An antibody Fv against transcription factor Spi-C

The starting design is an antibody Fv, a heavy chain (HC) paired with a light chain (LC), that sits across the C-terminal helix of a Spi-C sequence and the strands beside it. Every structure and outcome here is computed, and none has been confirmed by experiment.

Target: LPSSFPMTGKKIRLFQFLFEMLEDPRMASFISWVKPSAGIFQFSAQNKDELARIWGQFKGNKKVMTYQKLSRALRTYSRTGEITKVKRKLTYQFSLVVLRSL

Starting design: VH: EVKLVESGGGLVAPGGSLKLSCAASGFTISTYLMSWVRQTPEKRLEWVAYISGYSGETYYPDTVKGRFTISRDNAKNTLYLQMSSLKSEDTAIYYCIRIDRNTDYWGQGTTLTVSS VL: DVLMTQTPLSLPVSLGDQASISCRSSQTLKFLGGKALLEWYLQKPGQSPKLLIYRASNRASGVPDRFSGSGSGTDFTLKISRVEAEDLGVYYCFQLDIVPFTFGGGTKLEIK

Numbering runs sequentially along each chain. Binder residues carry HC or LC, and unmarked residues belong to the target.

On the helix, L96 lies among HC L33, HC Y50, HC I99 and LC L96. R100 forms a salt bridge with LC E39 and hydrogen bonds to the backbone of CDR-H3. CDR-L1 covers F15, V97 and S101, while CDR-H1 and CDR-H2 reach K35, I40, T84, V86 and Q93.

1. The first candidate is HC I99->L + LC F31->Y. The CDR-H3 isoleucine rests on L96, and the CDR-L1 phenylalanine on F15, V97 and S101. If we introduce the pair, predicted binding holds steady, so the start remains the working design. Leucine keeps the L96 contact, as expected of a similar aliphatic side chain, while tyrosine retains only S101.

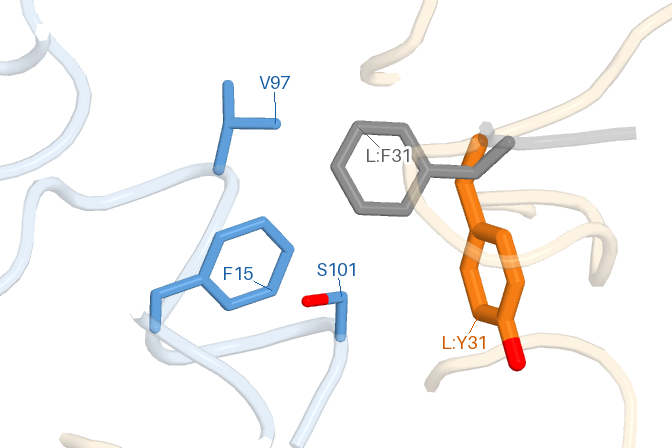
LC F31->Y is shown beside F15, V97 and S101, with the old side chain gray, the new one orange and target residues blue. The close-ups each come from a single predicted structure, whose polar contacts are dashed; the text follows the consensus of the predictions, so the two can differ.

2. Next comes HC G53->R + LC L32->F + LC R55->P. The CDR-H2 glycine grazes Q93, the leucine lies on F15, and the CDR-L2 arginine hydrogen bonds to the backbone of S101 and L102. Computed against the working design, the outcome is strongly negative for binding. No reliable pose emerges. Proline cannot donate those hydrogen bonds, and arginine may crowd the glycine's loop, but the effects cannot be separated.

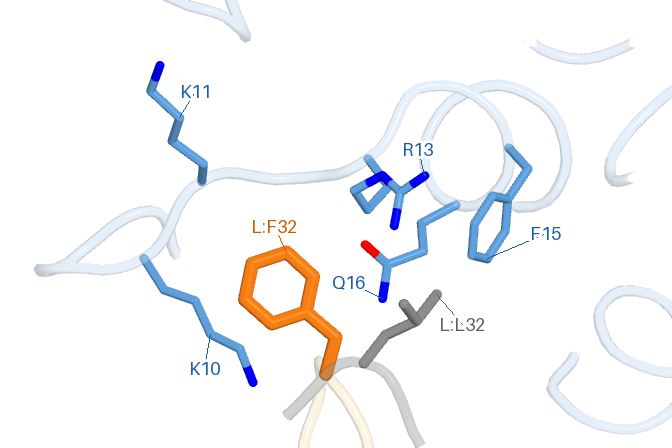
LC L32->F is laid onto the earlier pose, near K10, K11, R13, F15 and Q16.

3. HC E57->S + LC L32->S + LC G33->F changes the rim, where the glutamate brushes S78 and G81, the leucine covers F15 and the glycine skims K10. In predicted standing, this set matches the working design. The serines touch little or nothing, but LC F33 spreads over M7, F15, Q16, S101 and L102. The new ring may simply make up for the lost leucine.

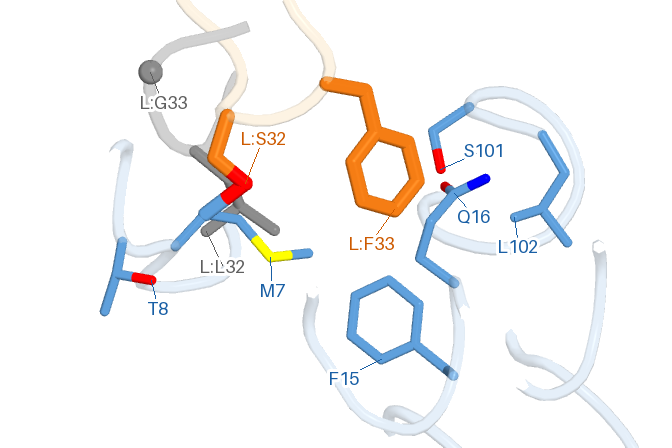
LC G33->F and LC L32->S appear with M7, T8, F15, Q16, S101 and L102, the old binder laid onto this candidate's pose.

4. In HC T31->D + HC I99->L + HC T103->D, the threonines bond through their backbones to Q93 and R100 respectively, and the isoleucine touches L96. This form is predicted to perform on a par with the working design. Those contacts all survive, and HC D31 adds a salt bridge to K35 and packing against I40. Losses elsewhere, including HC Y54 on I40 and HC D100 on S37, may offset the new charge pair.

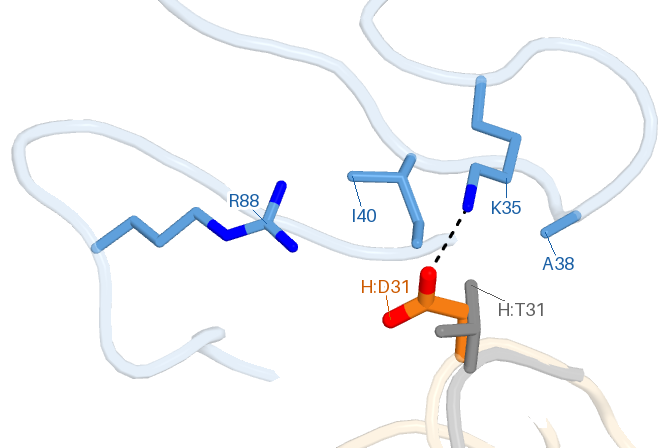
HC T31->D is shown with K35, A38, I40 and R88.

5. HC Y54->Q + HC I99->Y + HC D100->L + HC R101->F rewrites much of CDR-H3. The tyrosine covers I40 and V86, the isoleucine L96, and the aspartate S37. The arginine pairs with E23, lies along L99 and bonds backbone to backbone with S37. Introduced together, the edits produce a predicted loss in binding. The Fv shifts, placing HC L100 and HC F101 on a patch around M27 and F30. Apparently the greasier loop finds another surface that serves it less well.

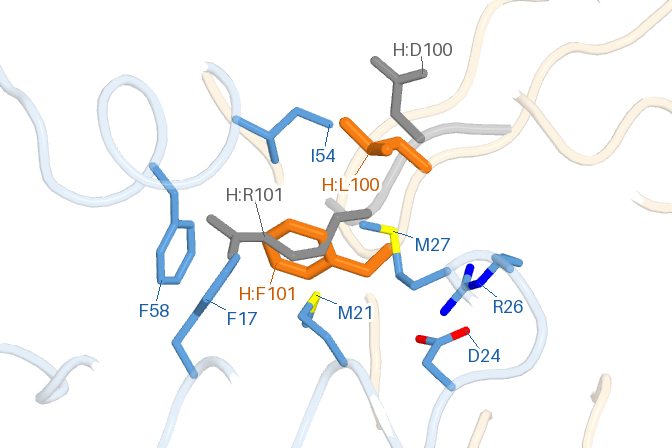
HC R101->F and HC D100->L appear with F17, M21, D24, R26, M27, I54 and F58, the old binder laid onto this candidate's pose.

6. Consider HC G53->Q + HC R98->T + HC R101->V + LC Y54->W. The first two old residues only brush Q93 and S37, HC R101 reaches E23, S37 and L99, and the framework tyrosine lies against R100. The prediction is that this is probably a worse binder. The pose changes again, with HC V101 on M27 and F30 and LC W54 on R26 and M27. Losing HC R101 is common to both shifts, which makes it a suspect.

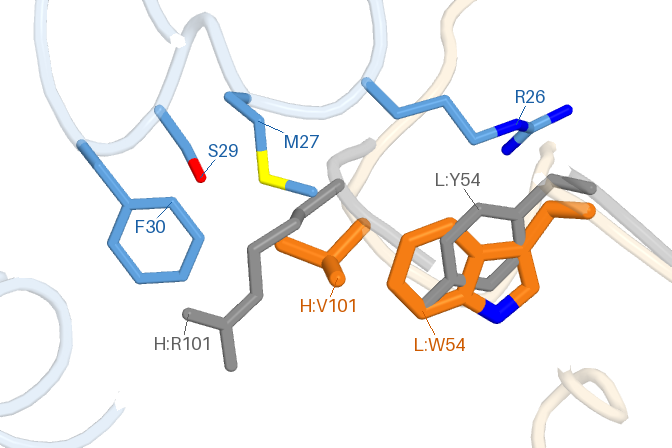
HC R101->V and LC Y54->W appear with R26, M27, S29 and F30, the old binder laid onto this candidate's pose.

7. The next candidate is HC Y32->L + HC Y50->T + HC D100->A. HC Y32 covers K35, S37 and A38 and hydrogen bonds to S37. HC Y50 flanks L96, and HC D100 touches S37 while its backbone bonds to R100. If we make these edits, we see far looser predicted binding. The complex has no trustworthy pose, perhaps because smaller side chains withdraw support from S37 and L96 at once.

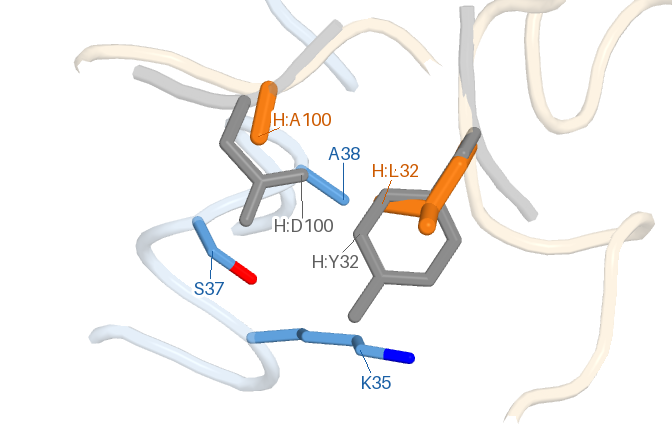
HC Y32->L and HC D100->A are shown with K35, S37 and A38.

8. HC Y50->R + HC D100->S replaces the ring beside L96 and the acid beside S37. The computed outcome is negative for binding. Arginine hardly reaches L96, and serine keeps the backbone bond to R100 but leaves S37. HC S55 also loses T84, and HC T103 its bond to R100. A charged, flexible side chain is plausibly a poor neighbor for leucine, though either edit could be responsible.

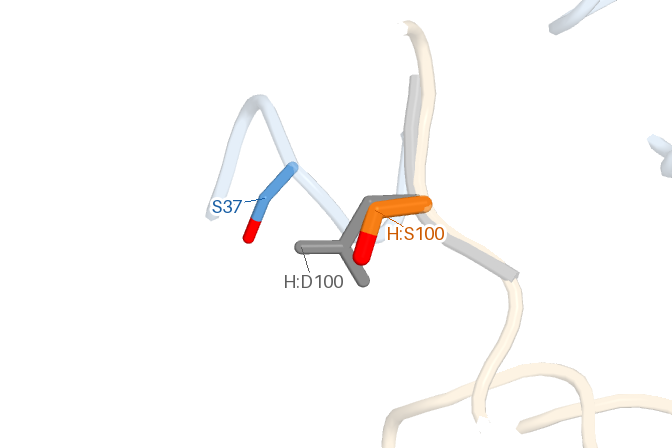
HC D100->S is shown beside S37.

9. HC Y50->W + HC E57->L + HC D104->I alters that same ring on L96, plus acids that lightly touch S78 and G81, and R100, respectively. This set is predicted to underperform the working design. Tryptophan still meets L96, leucine skims G81, and isoleucine makes no lasting contact. The contacts do not explain the drop.

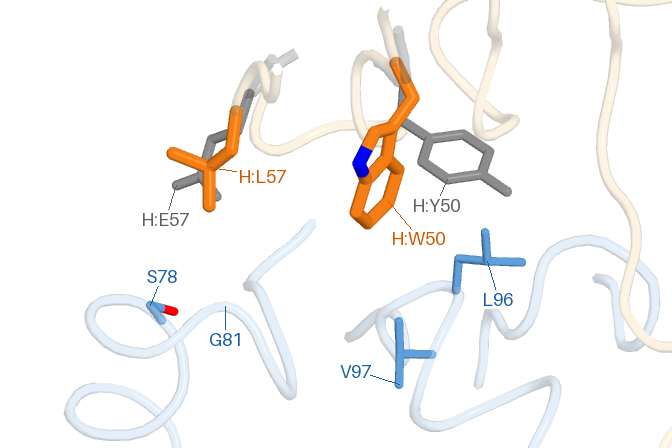
HC Y50->W and HC E57->L are shown with S78, G81, L96 and V97.

10. With HC Y54->L + HC D104->Y, we change the tyrosine on I40 and V86 and the aspartate at the fringe of R100. Against the target, the modelled form performs about as well as the working design. Leucine keeps the packing and the backbone bond to Q93, so a ring seems unnecessary there. HC Y104 lies against R100 and hydrogen bonds to it, but LC R55 loses its bonds to S101 and L102, possibly an even trade.

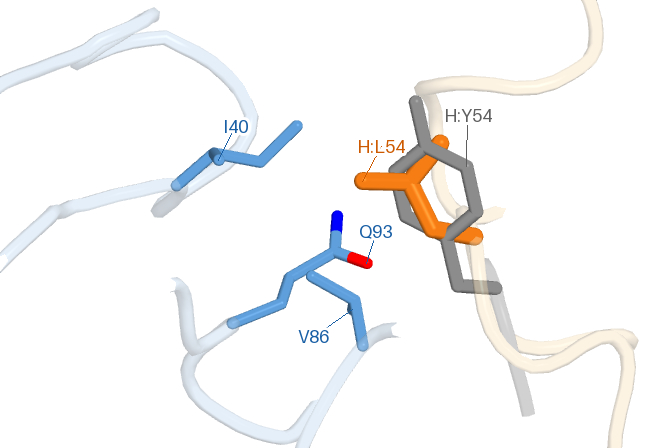
HC Y54->L is shown with I40, V86 and Q93.

11. HC Y54->H + LC F31->Y edits the rings that cover I40 and V86 on one side and F15, V97 and S101 on the other. Introduced into the working design, the pair produces a predicted gain in binding, and both edits are carried forward. Histidine preserves the old contacts, including the backbone bond to Q93, while LC Y31 touches V97 and S101. The contacts offer no clear reason for the gain. The LC edit was in a neutral pair in candidate 1, which hints at histidine without isolating it.

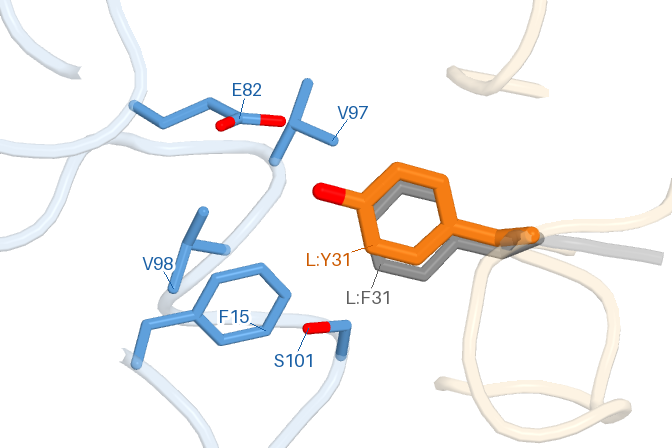
LC F31->Y is shown with F15, E82, V97, V98 and S101.

12. Now take HC T31->H + HC G53->Y + HC R101->W. In the new working design, the threonine meets K35 and Q93, and the glycine grazes Q93. The arginine lies on F19 and L99, with backbone bonds to S37 and R100. By prediction, this is probably a poorer binder. The Fv relocates, with HC W101 on M27, F30 and I54, HC H31 at Q46 and N47, and HC Y53 on S29 and S44. Again, a hydrophobic replacement for the arginine may favor the competing patch.

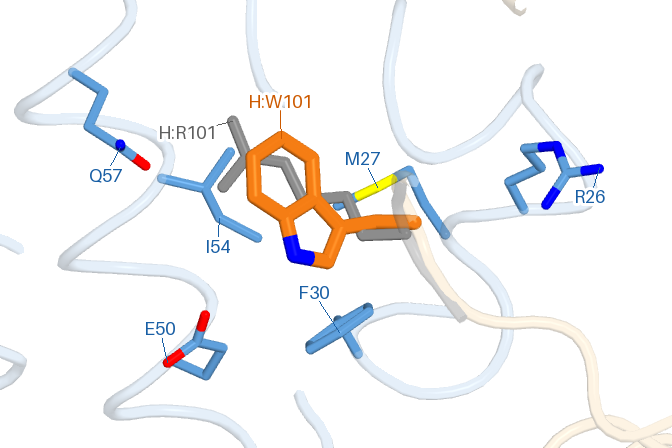
HC R101->W appears with R26, M27, F30, E50, I54 and Q57, the old binder laid onto this candidate's pose.

13. In HC S30->R + HC T31->D + HC S52->Q, neither serine has a stable target contact, while the threonine touches K35 and bonds to Q93. If we introduce all three, we see tighter predicted binding, and this becomes the working design. HC D31 forms the K35 salt bridge and adds I40, HC Q52 reaches S95, and HC R30 stays clear of the target. Charge pairing and longer reach probably help, although the same salt bridge brought no net gain in candidate 4.

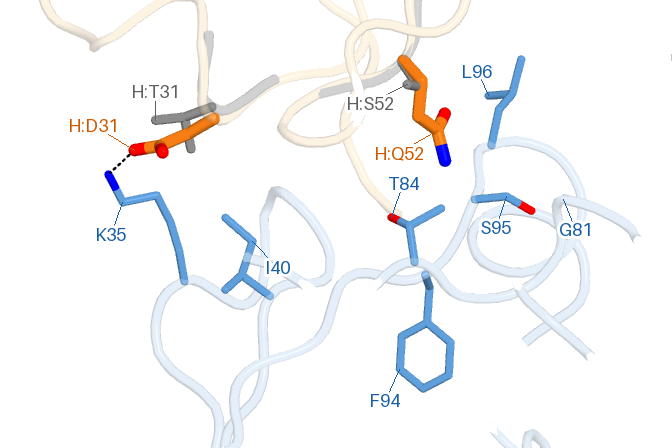
HC T31->D and HC S52->Q are shown with K35, I40, G81, T84, F94, S95 and L96.

14. HC S55->Y + HC T103->Y + LC R55->K replaces a serine on T84, a threonine whose backbone bonds to R100, and the arginine at S101 and L102. The computed outcome is flat for binding. Lysine, another cationic donor, reproduces the arginine's bonds. HC Y103 keeps the backbone bond, which needs no particular side chain, and HC Y55 meets K87 instead of T84. HC Q52 gains a bond to L96 while HC H54 loses its bond to Q93, perhaps cancelling out.

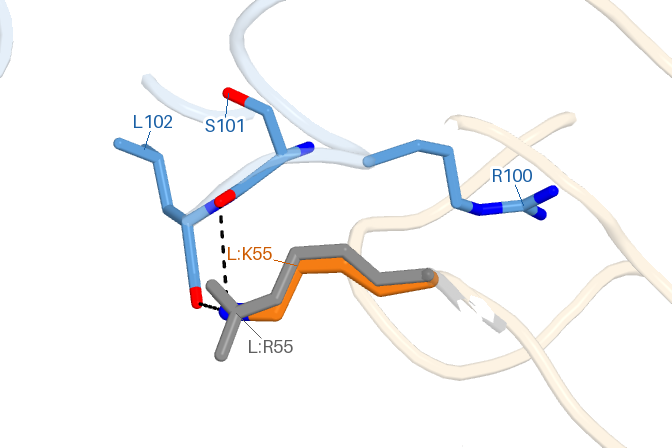
LC R55->K is shown with R100, S101 and L102.

15. HC I99->L + LC K30->Q pairs the isoleucine on L96 with a CDR-L1 lysine that has no regular target contact. Its predicted standing is level with the working design. Leucine again covers L96, and glutamine stays off the target. Nearby polar contacts reshuffle, and HC R101 loses its E23 salt bridge, suggesting that this bridge is dispensable.

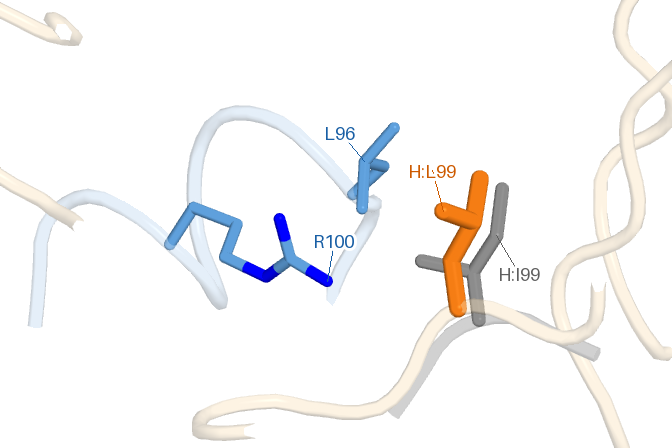
HC I99->L is shown with L96 and R100.

16. Next is HC Y50->V + HC R101->G + LC Y31->F. The tyrosines cover L96, and V97 and S101, respectively, while the arginine engages F19, E23, S37, L99 and R100. This form is predicted to perform far worse than the working design. In a different pose, HC G101 bonds to R26, valine loses the target, and LC F31 only brushes E20 and M21. Since glycine also accompanies a shift, losing the arginine may matter more than adding hydrophobic bulk.

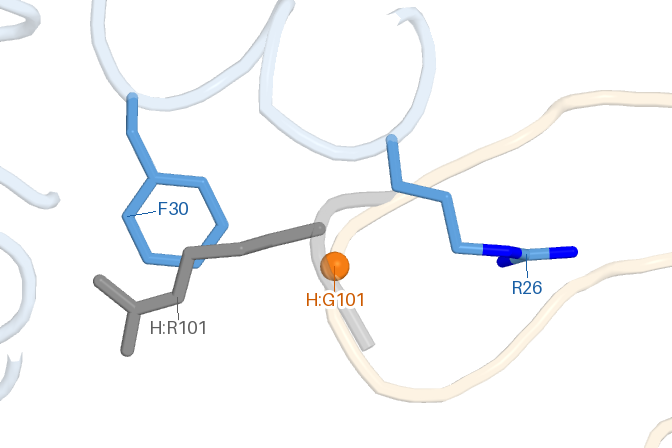
HC R101->G appears with R26 and F30, the old binder laid onto this candidate's pose.

17. HC I29->L + HC N102->S + LC G33->N + LC F101->W changes three residues with no persistent target contact and a CDR-L3 phenylalanine that just reaches V97. Together they produce a predicted gain in binding, and all four enter the working design. Only the tryptophan touches the target, covering L96 and V97. HC Y50 gains a bond to the L96 backbone and HC Q52 one to T84, while HC R101 loses its bond to S37. The larger ring plausibly fills space beside the helix, but the other edits could help by shaping their loops.

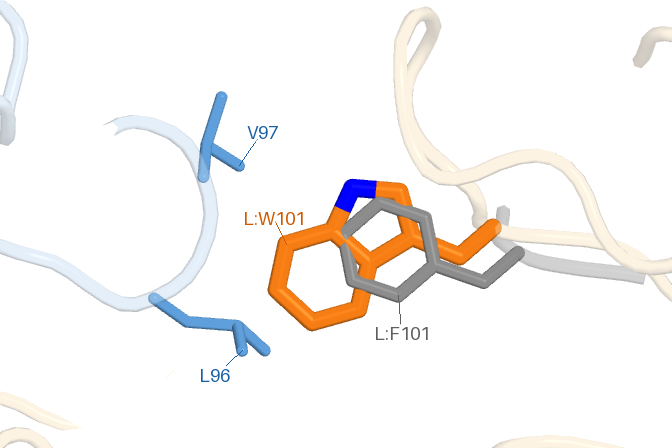
LC F101->W is shown with L96 and V97.

18. In HC D31->E + LC L32->Y + LC Y54->A, the aspartate engages K35, I40 and Q93, the leucine covers F15, Q16 and S101, and the tyrosine lies on R100. The prediction marks this as probably neutral, so the working design stands. Glutamate keeps the salt bridge but loses I40, LC Y32 retains only Q16, and alanine leaves R100. A new salt bridge from HC D104 to R100 may compensate.

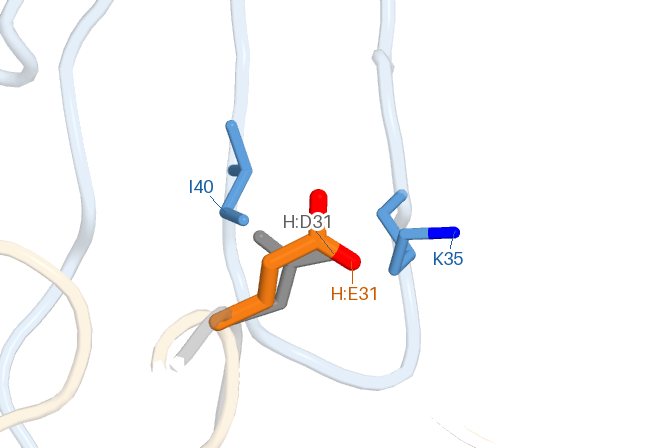
HC D31->E is shown with K35 and I40.

The best design overall is candidate 17, predicted to bind far better than the start and with a confidently modelled interface. It carries HC I29->L + HC S30->R + HC T31->D + HC S52->Q + HC Y54->H + HC N102->S + LC F31->Y + LC G33->N + LC F101->W.

Final design: VH: EVKLVESGGGLVAPGGSLKLSCAASGFTLRDYLMSWVRQTPEKRLEWVAYIQGHSGETYYPDTVKGRFTISRDNAKNTLYLQMSSLKSEDTAIYYCIRIDRSTDYWGQGTTLTVSS VL: DVLMTQTPLSLPVSLGDQASISCRSSQTLKYLNGKALLEWYLQKPGQSPKLLIYRASNRASGVPDRFSGSGSGTDFTLKISRVEAEDLGVYYCFQLDIVPWTFGGGTKLEIK

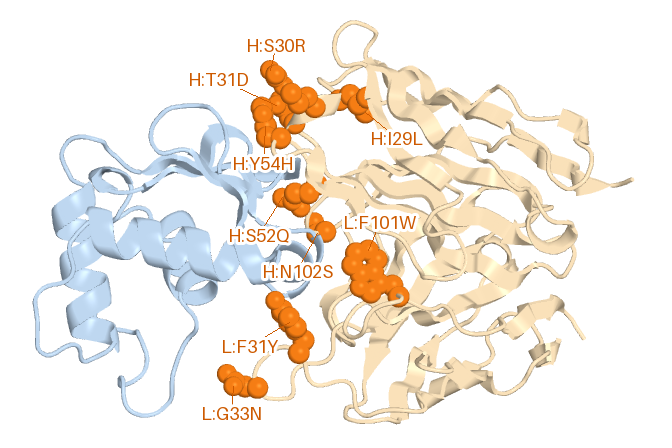
The whole final complex is shown with the target pale blue, the binder pale orange and side chains that differ from the start as orange spheres.

Because edits always came in groups, what this target wants has to be inferred from patterns. The predictions favor a hydrophobic enclosure for L96 and V97: tyrosine at HC 50, isoleucine or leucine at HC 99, leucines at HC 33 and LC 96, and tryptophan at LC 101. R100 sits with the acid LC E39 and the CDR-H3 backbone, and arginine or lysine at LC 55 suits the backbone at the end of the helix.

Along the strands, the favored designs offer an acid at HC 31 for K35, glutamine at HC 52 for T84 and S95, and histidine at HC 54 over V86. They keep HC Y32 and HC D100 against S37, and the long side chain of HC R101 across F19 and L99. The CDR-L1 rim near F15 is more forgiving.

The predictions argue against replacing HC Y50, HC D100 or HC R101, and against adding bulk at HC G53, since every candidate that did so fared worse. HC R101 deserves particular care, because each replacement came with the Fv moving to the surface around R26, M27 and F30.